# Nanobody edits against a bacteriophage HK97-gp10 tail component

Target, a bacteriophage HK97-gp10 tail component from Bacillota: MELININDLAAALAEELQNYSANAADEIKKAVDIVADEVNQEIKNHITFKQRPGGKYVKAFRLKTSYESKFDKRKTWYVADGQHRLTHLLENGHALCQGGRAGAFPHIKYGEELAQERMEELAREAIEDANRR

Starting nanobody (VHH): QVQLVESGGGLVQAGGSLRLSCAASGSTLTPNRMGWYRQAPGKQRDFLAVIAIFGRTDYADSVKGRFTISRDNAKNTAYLQMNSLKVEDTAVYYCAANYGSGSELDYWGQGTQVTVSS

The predicted pose of the binder on its target:
């Protein structure tokens, strides 16, 4: 099952922030919410394969809060409703029963890349914002 | 392509209120900063208010206390609540945004007319 944990980079920052500012920690938690929505949309924008009628794969995209405390928040992007079985096959391609391969349709990796870059950017903004008081 | 679309302008009596909206579209990213400017005929474009991604605001002295900027990041929308409007507030109101670091706002809407009658 393919998952994107949006706050993996910020986990190290969360421990450090417990020692500095509740205000910066609150803004970093807001950044997790923002980046989670950006990740979901970025993955949707990279859907290049033909979906089944009704768009069940995209409709199965979920965000959940997987952990929350005073100084830390983690969100997970995943594919639900039995559609998670398709993620690896679509992302990486697969062998066909009659021979040959179905091609890869990367989409999840772009969300992972966005999550890493955007979380670092917004965490720095939150720290700078807290320091401007 | 990034687009900013203002709405909520119109005619209002002095002392009245209006709420402007600015919807950003065309990017996966949430705008880092959104702001409001205005331009009366024959005048330079004036800064009014700006709001950063986490909610920090700054206001021009001329509107502080009367105007309030806010944003809804889920909708990529900024709002300008304008209270106690004066005839001199008559102008075209422009939304602006950026998606990068720094304070320069790179994207602009086409504007919405606000007219305050006495």

The site lay on two helical stretches of the target, Glu27 to Asn45 and Leu114 to Arg132, where many charged side chains surrounded the nonpolar Ala31, Ile34, Leu122 and Ala126. The nanobody initially engaged it mainly through CDR1 and CDR2. Numbering is sequential along each chain, not by an antibody scheme.

Each trial edited the template, meaning the best nanobody so far, and was compared with it. All structures, gains and losses here are computational estimates, not measurements.

## Trial 1: F54Y + R56D + S101P

F54Y + R56D + S101P was predicted to be severely damaging. The variant could not be placed reliably on the target. In CDR2, Phe54 had lain between the helices, against target Ala31, Leu122 and Ala126, while Arg56 formed a salt bridge with target Asp129. A hydroxyl in that nonpolar patch or an acid facing Asp129 could each be costly. Proline also constrained CDR3, where Ser101 had only grazed target Glu121.

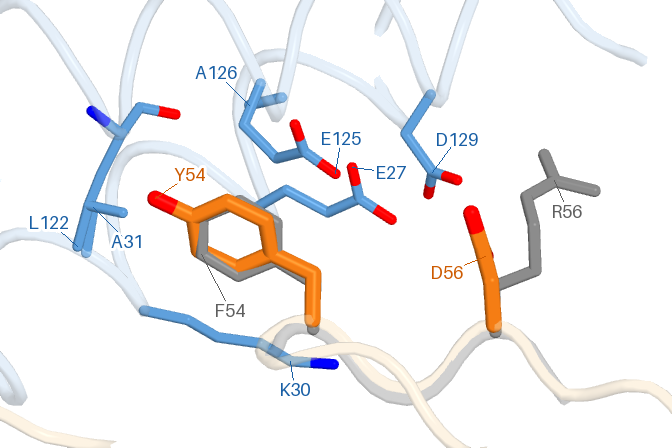
F54Y + R56D laid onto the template's pose near target Ala31, Leu122 and Asp129, with old side chains gray, new ones orange and target residues blue. Dashes in these pictures mark polar contacts in a single prediction; some don't hold up in repeat predictions, and the text doesn't count them.

## Trial 2: L29Y + R33M + I53W

Predicted affinity decreased sharply with L29Y + R33M + I53W, and no dependable binding mode emerged. Binder Leu29 had rested against target Glu38, Leu114 and Arg118, and binder Ile53 against target Ile34 and Leu122. Large rings may have crowded both places. Methionine also removed the charge that had paired binder Arg33 with target Glu125.

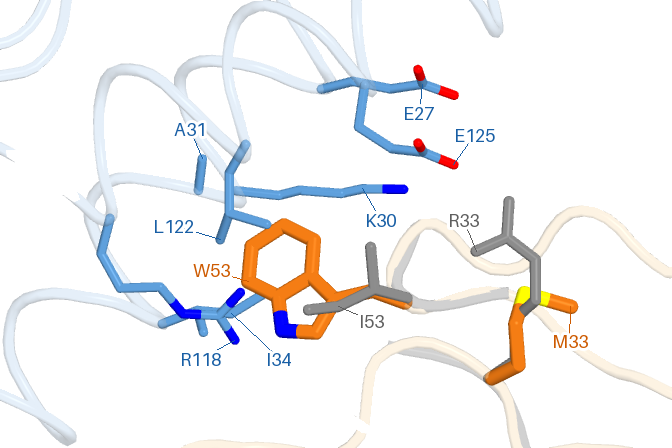
I53W + R33M laid onto the template's pose near target Ile34, Leu122 and Glu125.

## Trial 3: L29H + F54E + R56Y

L29H + F54E + R56Y gave a large predicted loss and left the pose uncertain. Glutamate at binder position 54 would bring a charge to a nonpolar patch flanked by target Glu27 and Glu125, a plausible source of trouble. Binder Tyr56 could not reproduce the salt bridge to target Asp129, and His29 was more polar than the leucine it replaced.

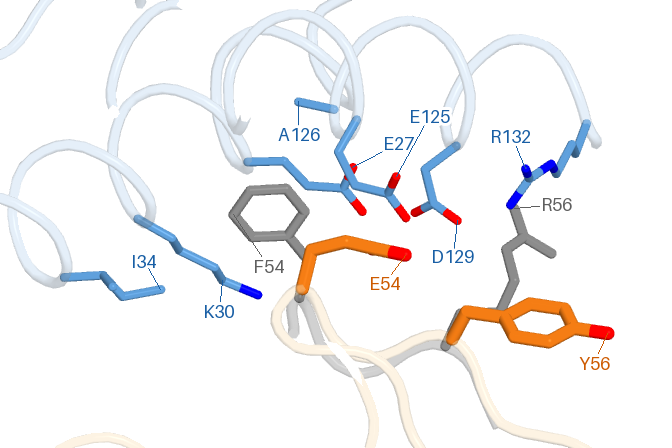
F54E + R56Y laid onto the template's pose near target Glu27, Glu125 and Asp129.

## Trial 4: T28V + R33Y + I53L

T28V + R33Y + I53L badly underperformed in silico, with no credible pose. Thr28 in CDR1 had hydrogen-bonded to target Glu42 and Asn45, and valine has a similar shape but no hydroxyl. The binder also lost its charge at 33 and changed its branching at 53, so the cause could not be isolated.

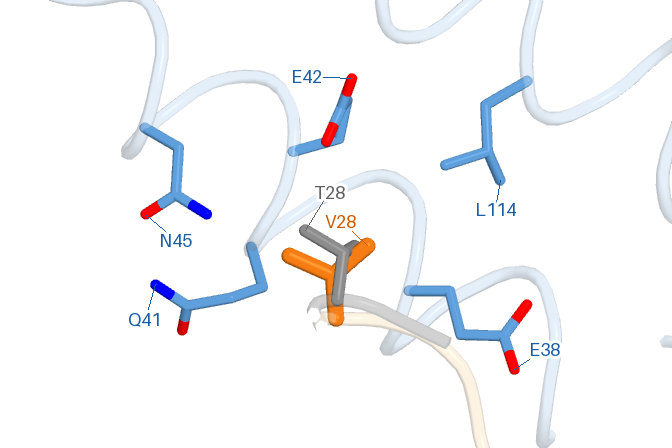
T28V beside target Glu38, Gln41, Glu42 and Asn45.

## Trial 5: N32S + F54H

N32S + F54H was predicted to be highly damaging, and the complex was poorly defined. Binder Asn32 had hydrogen-bonded to target Arg118, which serine might be too short to reach. Histidine kept a ring at binder position 54, but a smaller, polar one that probably suited target Ala31 and Leu122 less well.

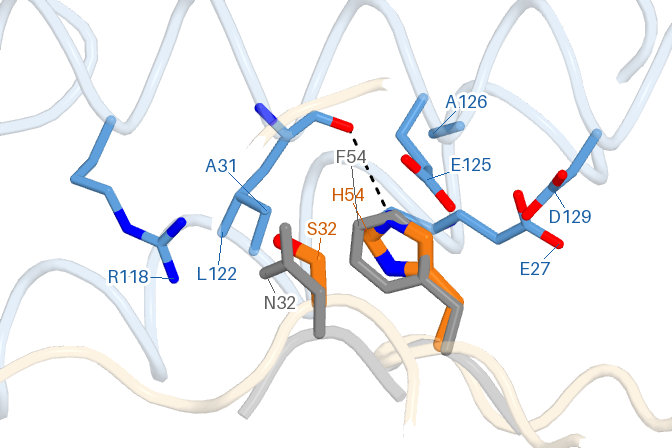
N32S + F54H near target Ala31, Arg118 and Leu122.

## Trial 6: F54V + S101T

Predicted affinity decreased with F54V + S101T. Binder Val54 still met target Glu27, Glu125 and Ala126 but missed Lys30, Ala31 and Leu122, suggesting that it was too small to span the helices. Binder Thr101 settled against target Glu121 with a backbone hydrogen bond, and binder Gly55 gained one to target Glu27, apparently without making up the difference.

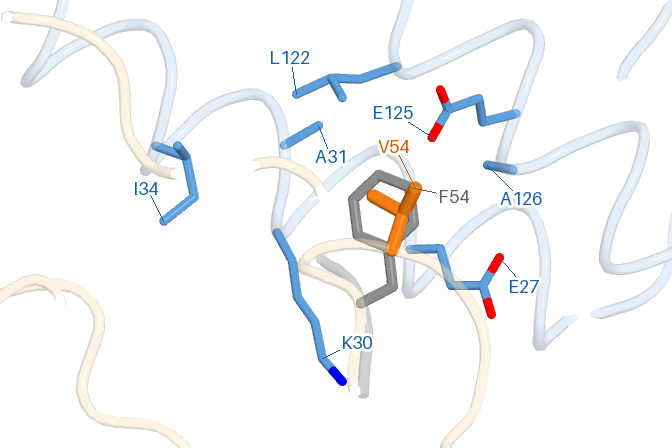
F54V among target Glu27, Ala31, Leu122 and Ala126.

## Trial 7: T28N + I53L

T28N + I53L brought a steep predicted loss. Although both edits looked conservative, the binder had no reliable placement. Asparagine can hydrogen-bond, but its geometry may not have matched target Glu42 and Asn45. Leucine stayed nonpolar while shifting the bulk that Ile53 had presented to target Ile34 and Leu122.

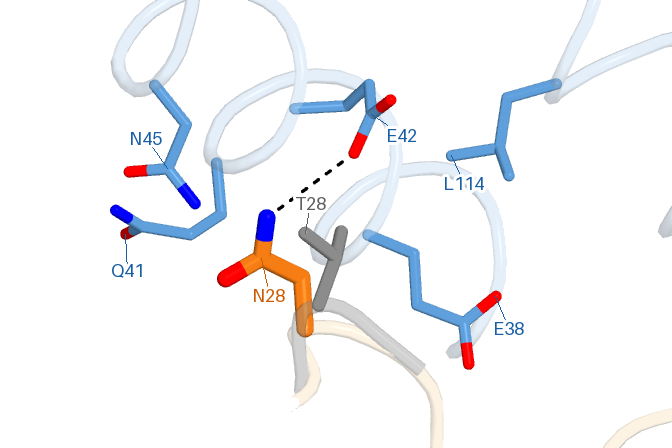
T28N beside target Gln41, Glu42 and Asn45.

## Trial 8: T28L + R33M + F54M

T28L + R33M + F54M fell far below the template in silico and yielded no trustworthy pose. The binder lost the hydroxyl facing target Glu42, the charge facing target Glu125 and the ring between the helices. Methionine is hydrophobic, but its flexible chain may have been a poor substitute for the flat face of Phe54.

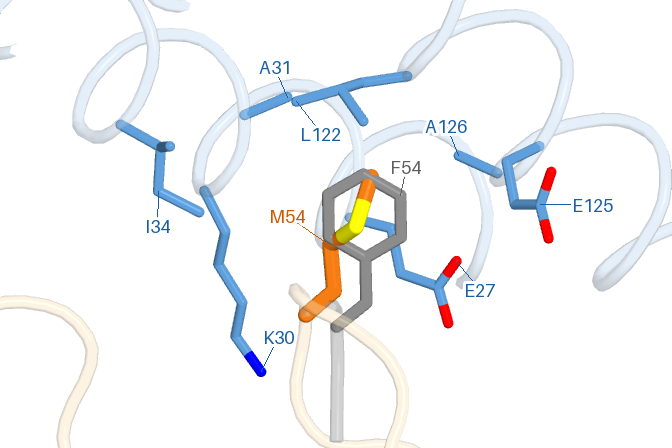
F54M among target Ala31, Ile34, Leu122 and Ala126.

## Trial 9: L29V + T30N + N32L

L29V + T30N + N32L was predicted to be advantageous and became the template. Binder Val29 kept contact with target Glu38 and Arg118 but not Leu114. Binder Asn30 retained the backbone hydrogen bonds to those first two residues, while losing threonine's other bond to Glu38 and its contact with target Ile34. Binder Leu32 traded a hydrogen bond to Arg118 for light contacts with target Arg118, Glu121, Leu122 and Glu125.

The edited residues' contacts did not explain the gain. A slight reseating may have helped, since binder Phe54 now reached target Ile34 and made a backbone hydrogen bond with target Lys30.

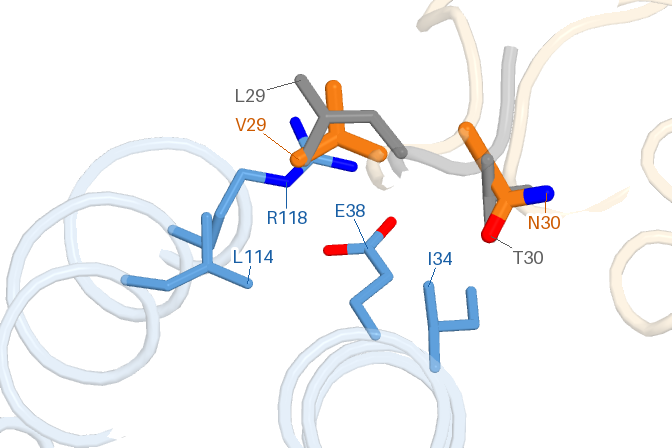
L29V + T30N beside target Ile34, Glu38, Leu114 and Arg118.

## Trial 10: L32T + I53Y

With L32T + I53Y, predicted affinity decreased greatly. Binder Thr32 touched only target Glu125, while binder Tyr53 kept isoleucine's partners, target Ile34 and Leu122. However, the backbone hydrogen bonds from binder Asn30 to target Glu38 and Arg118 disappeared, as did that between binder Phe54 and target Lys30. The larger ring may have displaced the loops, outweighing a new salt bridge from binder Arg33 to target Glu128.

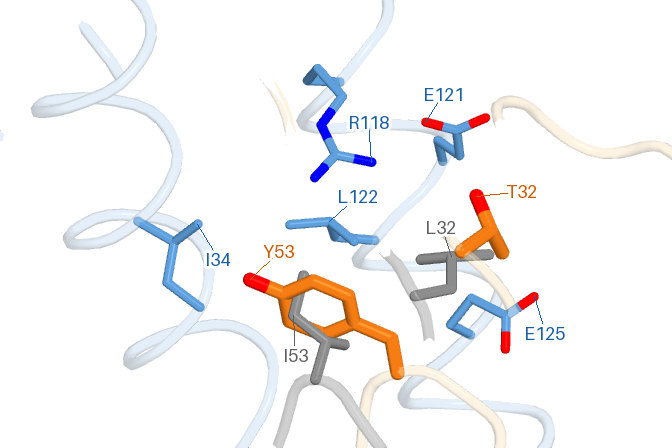
L32T + I53Y near target Ile34, Leu122 and Glu125.

## Trial 11: R33E + G100Y

R33E + G100Y underperformed in silico. The charge reversal removed the binder's salt bridge to target Glu125, and Glu33 found no lasting partner, perhaps because this stretch of the target was already acidic. In CDR3, Tyr100 made no persistent contact, like the glycine before it.

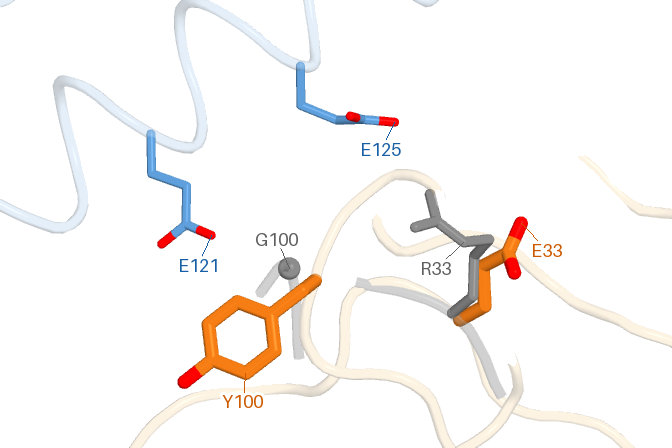
R33E + G100Y near target Glu121 and Glu125.

## Trial 12: V29G + L32Y + Y99F

V29G + L32Y + Y99F produced a large predicted loss. Binder Tyr32 hydrogen-bonded to target Glu121 and leaned on Leu122, but Gly29 only brushed target Glu38 and Arg118. Neighboring Thr28 lost contact with target Glu38 and Gln41 and its hydrogen bond to Glu42, so glycine may have loosened CDR1. Binder Phe99 gave up tyrosine's faint contact with Glu121.

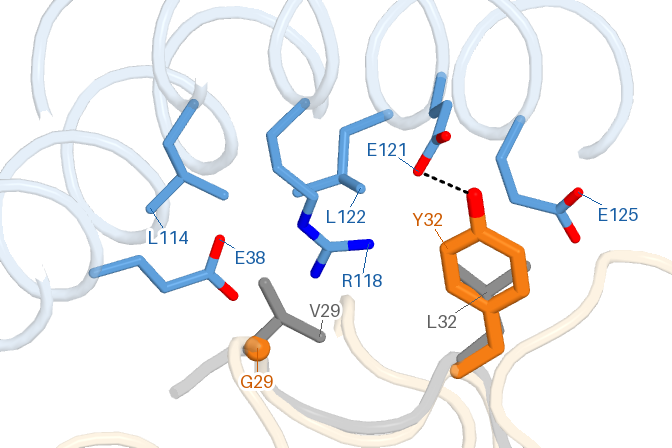
V29G + L32Y near target Glu38, Arg118, Glu121 and Leu122.

## Trial 13: T28Y + P31A + N98D

T28Y + P31A + N98D was predicted to be very damaging, leaving the binding mode unresolved. Tyrosine was probably too large to reproduce the hydrogen bonds of binder Thr28 to target Glu42 and Asn45. Binder Pro31 and Asn98 had no regular target partners, but replacing them could have altered loop shape, and aspartate added negative charge against an acid-rich site.

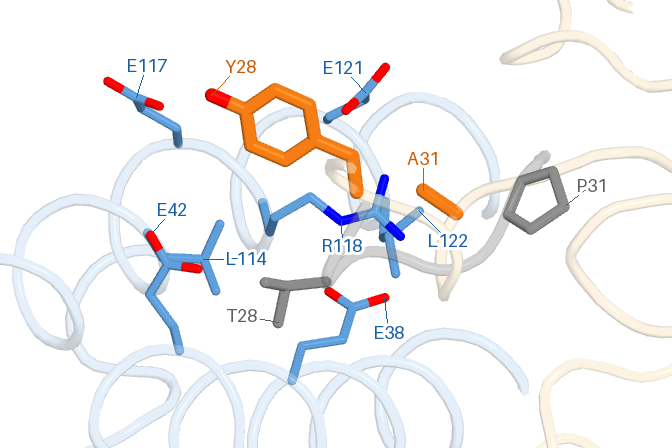
T28Y + P31A laid onto the template's pose near target Glu38, Glu42 and Arg118.

## Trial 14: N30Y + G100T

Predicted affinity increased with N30Y + G100T, and both edits entered the template. Binder Tyr30 kept the backbone hydrogen bonds to target Glu38 and Arg118, and its side chain now lay against Ile34 and Glu38, plausibly covering nonpolar surface that asparagine had left open. Binder Thr100 only skimmed target Glu121, but adjacent Ser101 gained a backbone hydrogen bond to Glu121 and contact with target Arg124.

Binder Leu32 also sat more closely against target Glu125, while binder Arg33 lost its salt bridge to that residue. The bridge was therefore dispensable in this model, though neither edit could be credited alone.

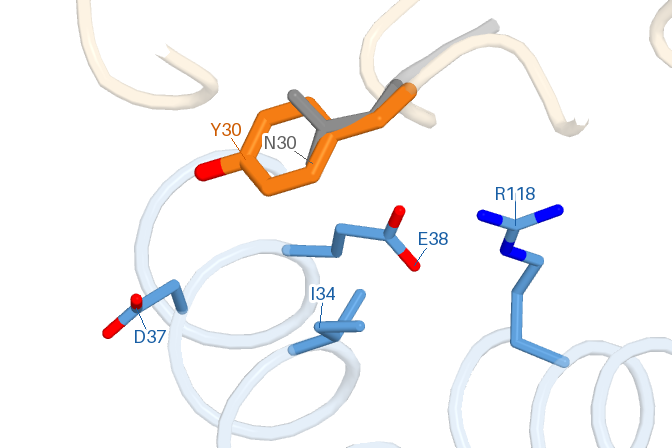
N30Y beside target Ile34, Asp37, Glu38 and Arg118.

## Trial 15: T28K + F54K + R56Q

A heavy predicted loss followed T28K + F54K + R56Q, and no convincing pose was found. Lysines might seem suited to an acidic target, but they replaced the binder's short hydrogen-bonding Thr28 and the Phe54 ring in the nonpolar patch. Glutamine removed the charge of binder Arg56, which in this template paired with target Asp129 and also hydrogen-bonded to the backbone of Asp129 and Arg132.

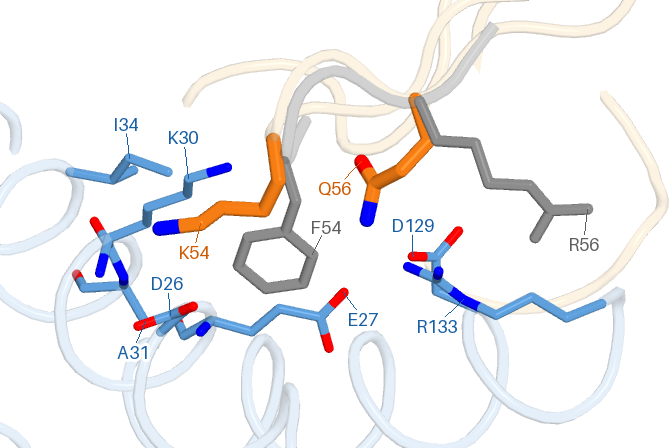
F54K + R56Q laid onto the template's pose near target Glu27, Ala31, Ile34 and Asp129.

## Trial 16: Y99H + G102Y

Y99H + G102Y underperformed in silico by a wide margin. Binder His99 grazed target Glu121 much as tyrosine had, while binder Tyr102 lost glycine's slight contacts with target Glu125 and Glu128. Between them, Ser101 no longer rested on target Arg124 and Glu125. CDR3 may have needed glycine's small size or flexibility to lie along the helix.

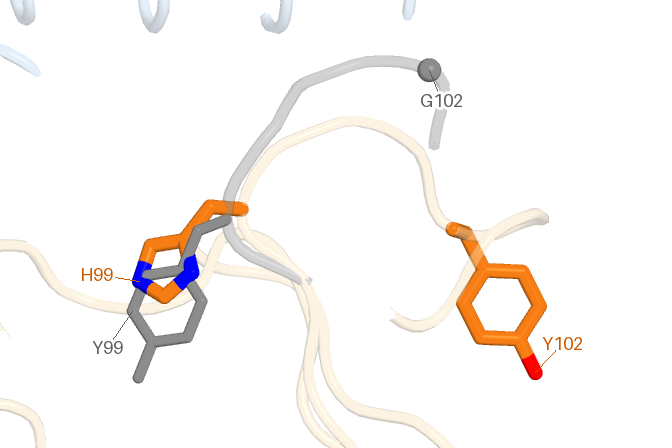
Y99H + G102Y with the old binder laid onto the new pose and no target residue close enough to be drawn.

## The resulting design

The best design came from trial 14: QVQLVESGGGLVQAGGSLRLSCAASGSTVYPLRMGWYRQAPGKQRDFLAVIAIFGRTDYADSVKGRFTISRDNAKNTAYLQMNSLKVEDTAVYYCAANYTSGSELDYWGQGTQVTVSS

It carried L29V + T30Y + N32L + G100T relative to the starting nanobody and outperformed it in silico. Its modelled interface was of moderate confidence.

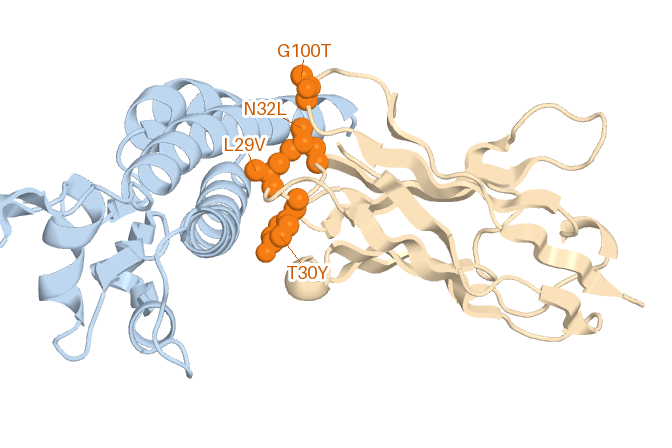
The whole final complex, with the target pale blue, the binder pale orange and side chains that differ from the start as orange spheres.

## What the predictions favor

Because edits always came in groups, preferences at single positions remain inferences. At the center, the predictions favored a nonpolar ring, binder Phe54, spanning target Ala31, Ile34, Leu122 and Ala126, with the compact Ile53 beside it. At opposite ends, they favored the small hydroxyl side chain of binder Thr28 at target Glu42 and Asn45, and the positive charge of binder Arg56 at target Asp129. Every variant that replaced one of these four fared worse.

Elsewhere in CDR1, the favored combination was a modest aliphatic residue at 29, Leu32 against target Glu121 and Glu125, and Tyr30 over target Ile34 with its backbone bonded to Glu38 and Arg118. In CDR3, it was the small residues Thr100, Ser101 and Gly102, with the serine hydrogen-bonding along the target helix at Glu121, Arg124 and Glu125.

The predictions argued against polar, charged or smaller residues at binder position 54, rings at 53 or 102, rings or glycine at 29, and new acids facing the target's own.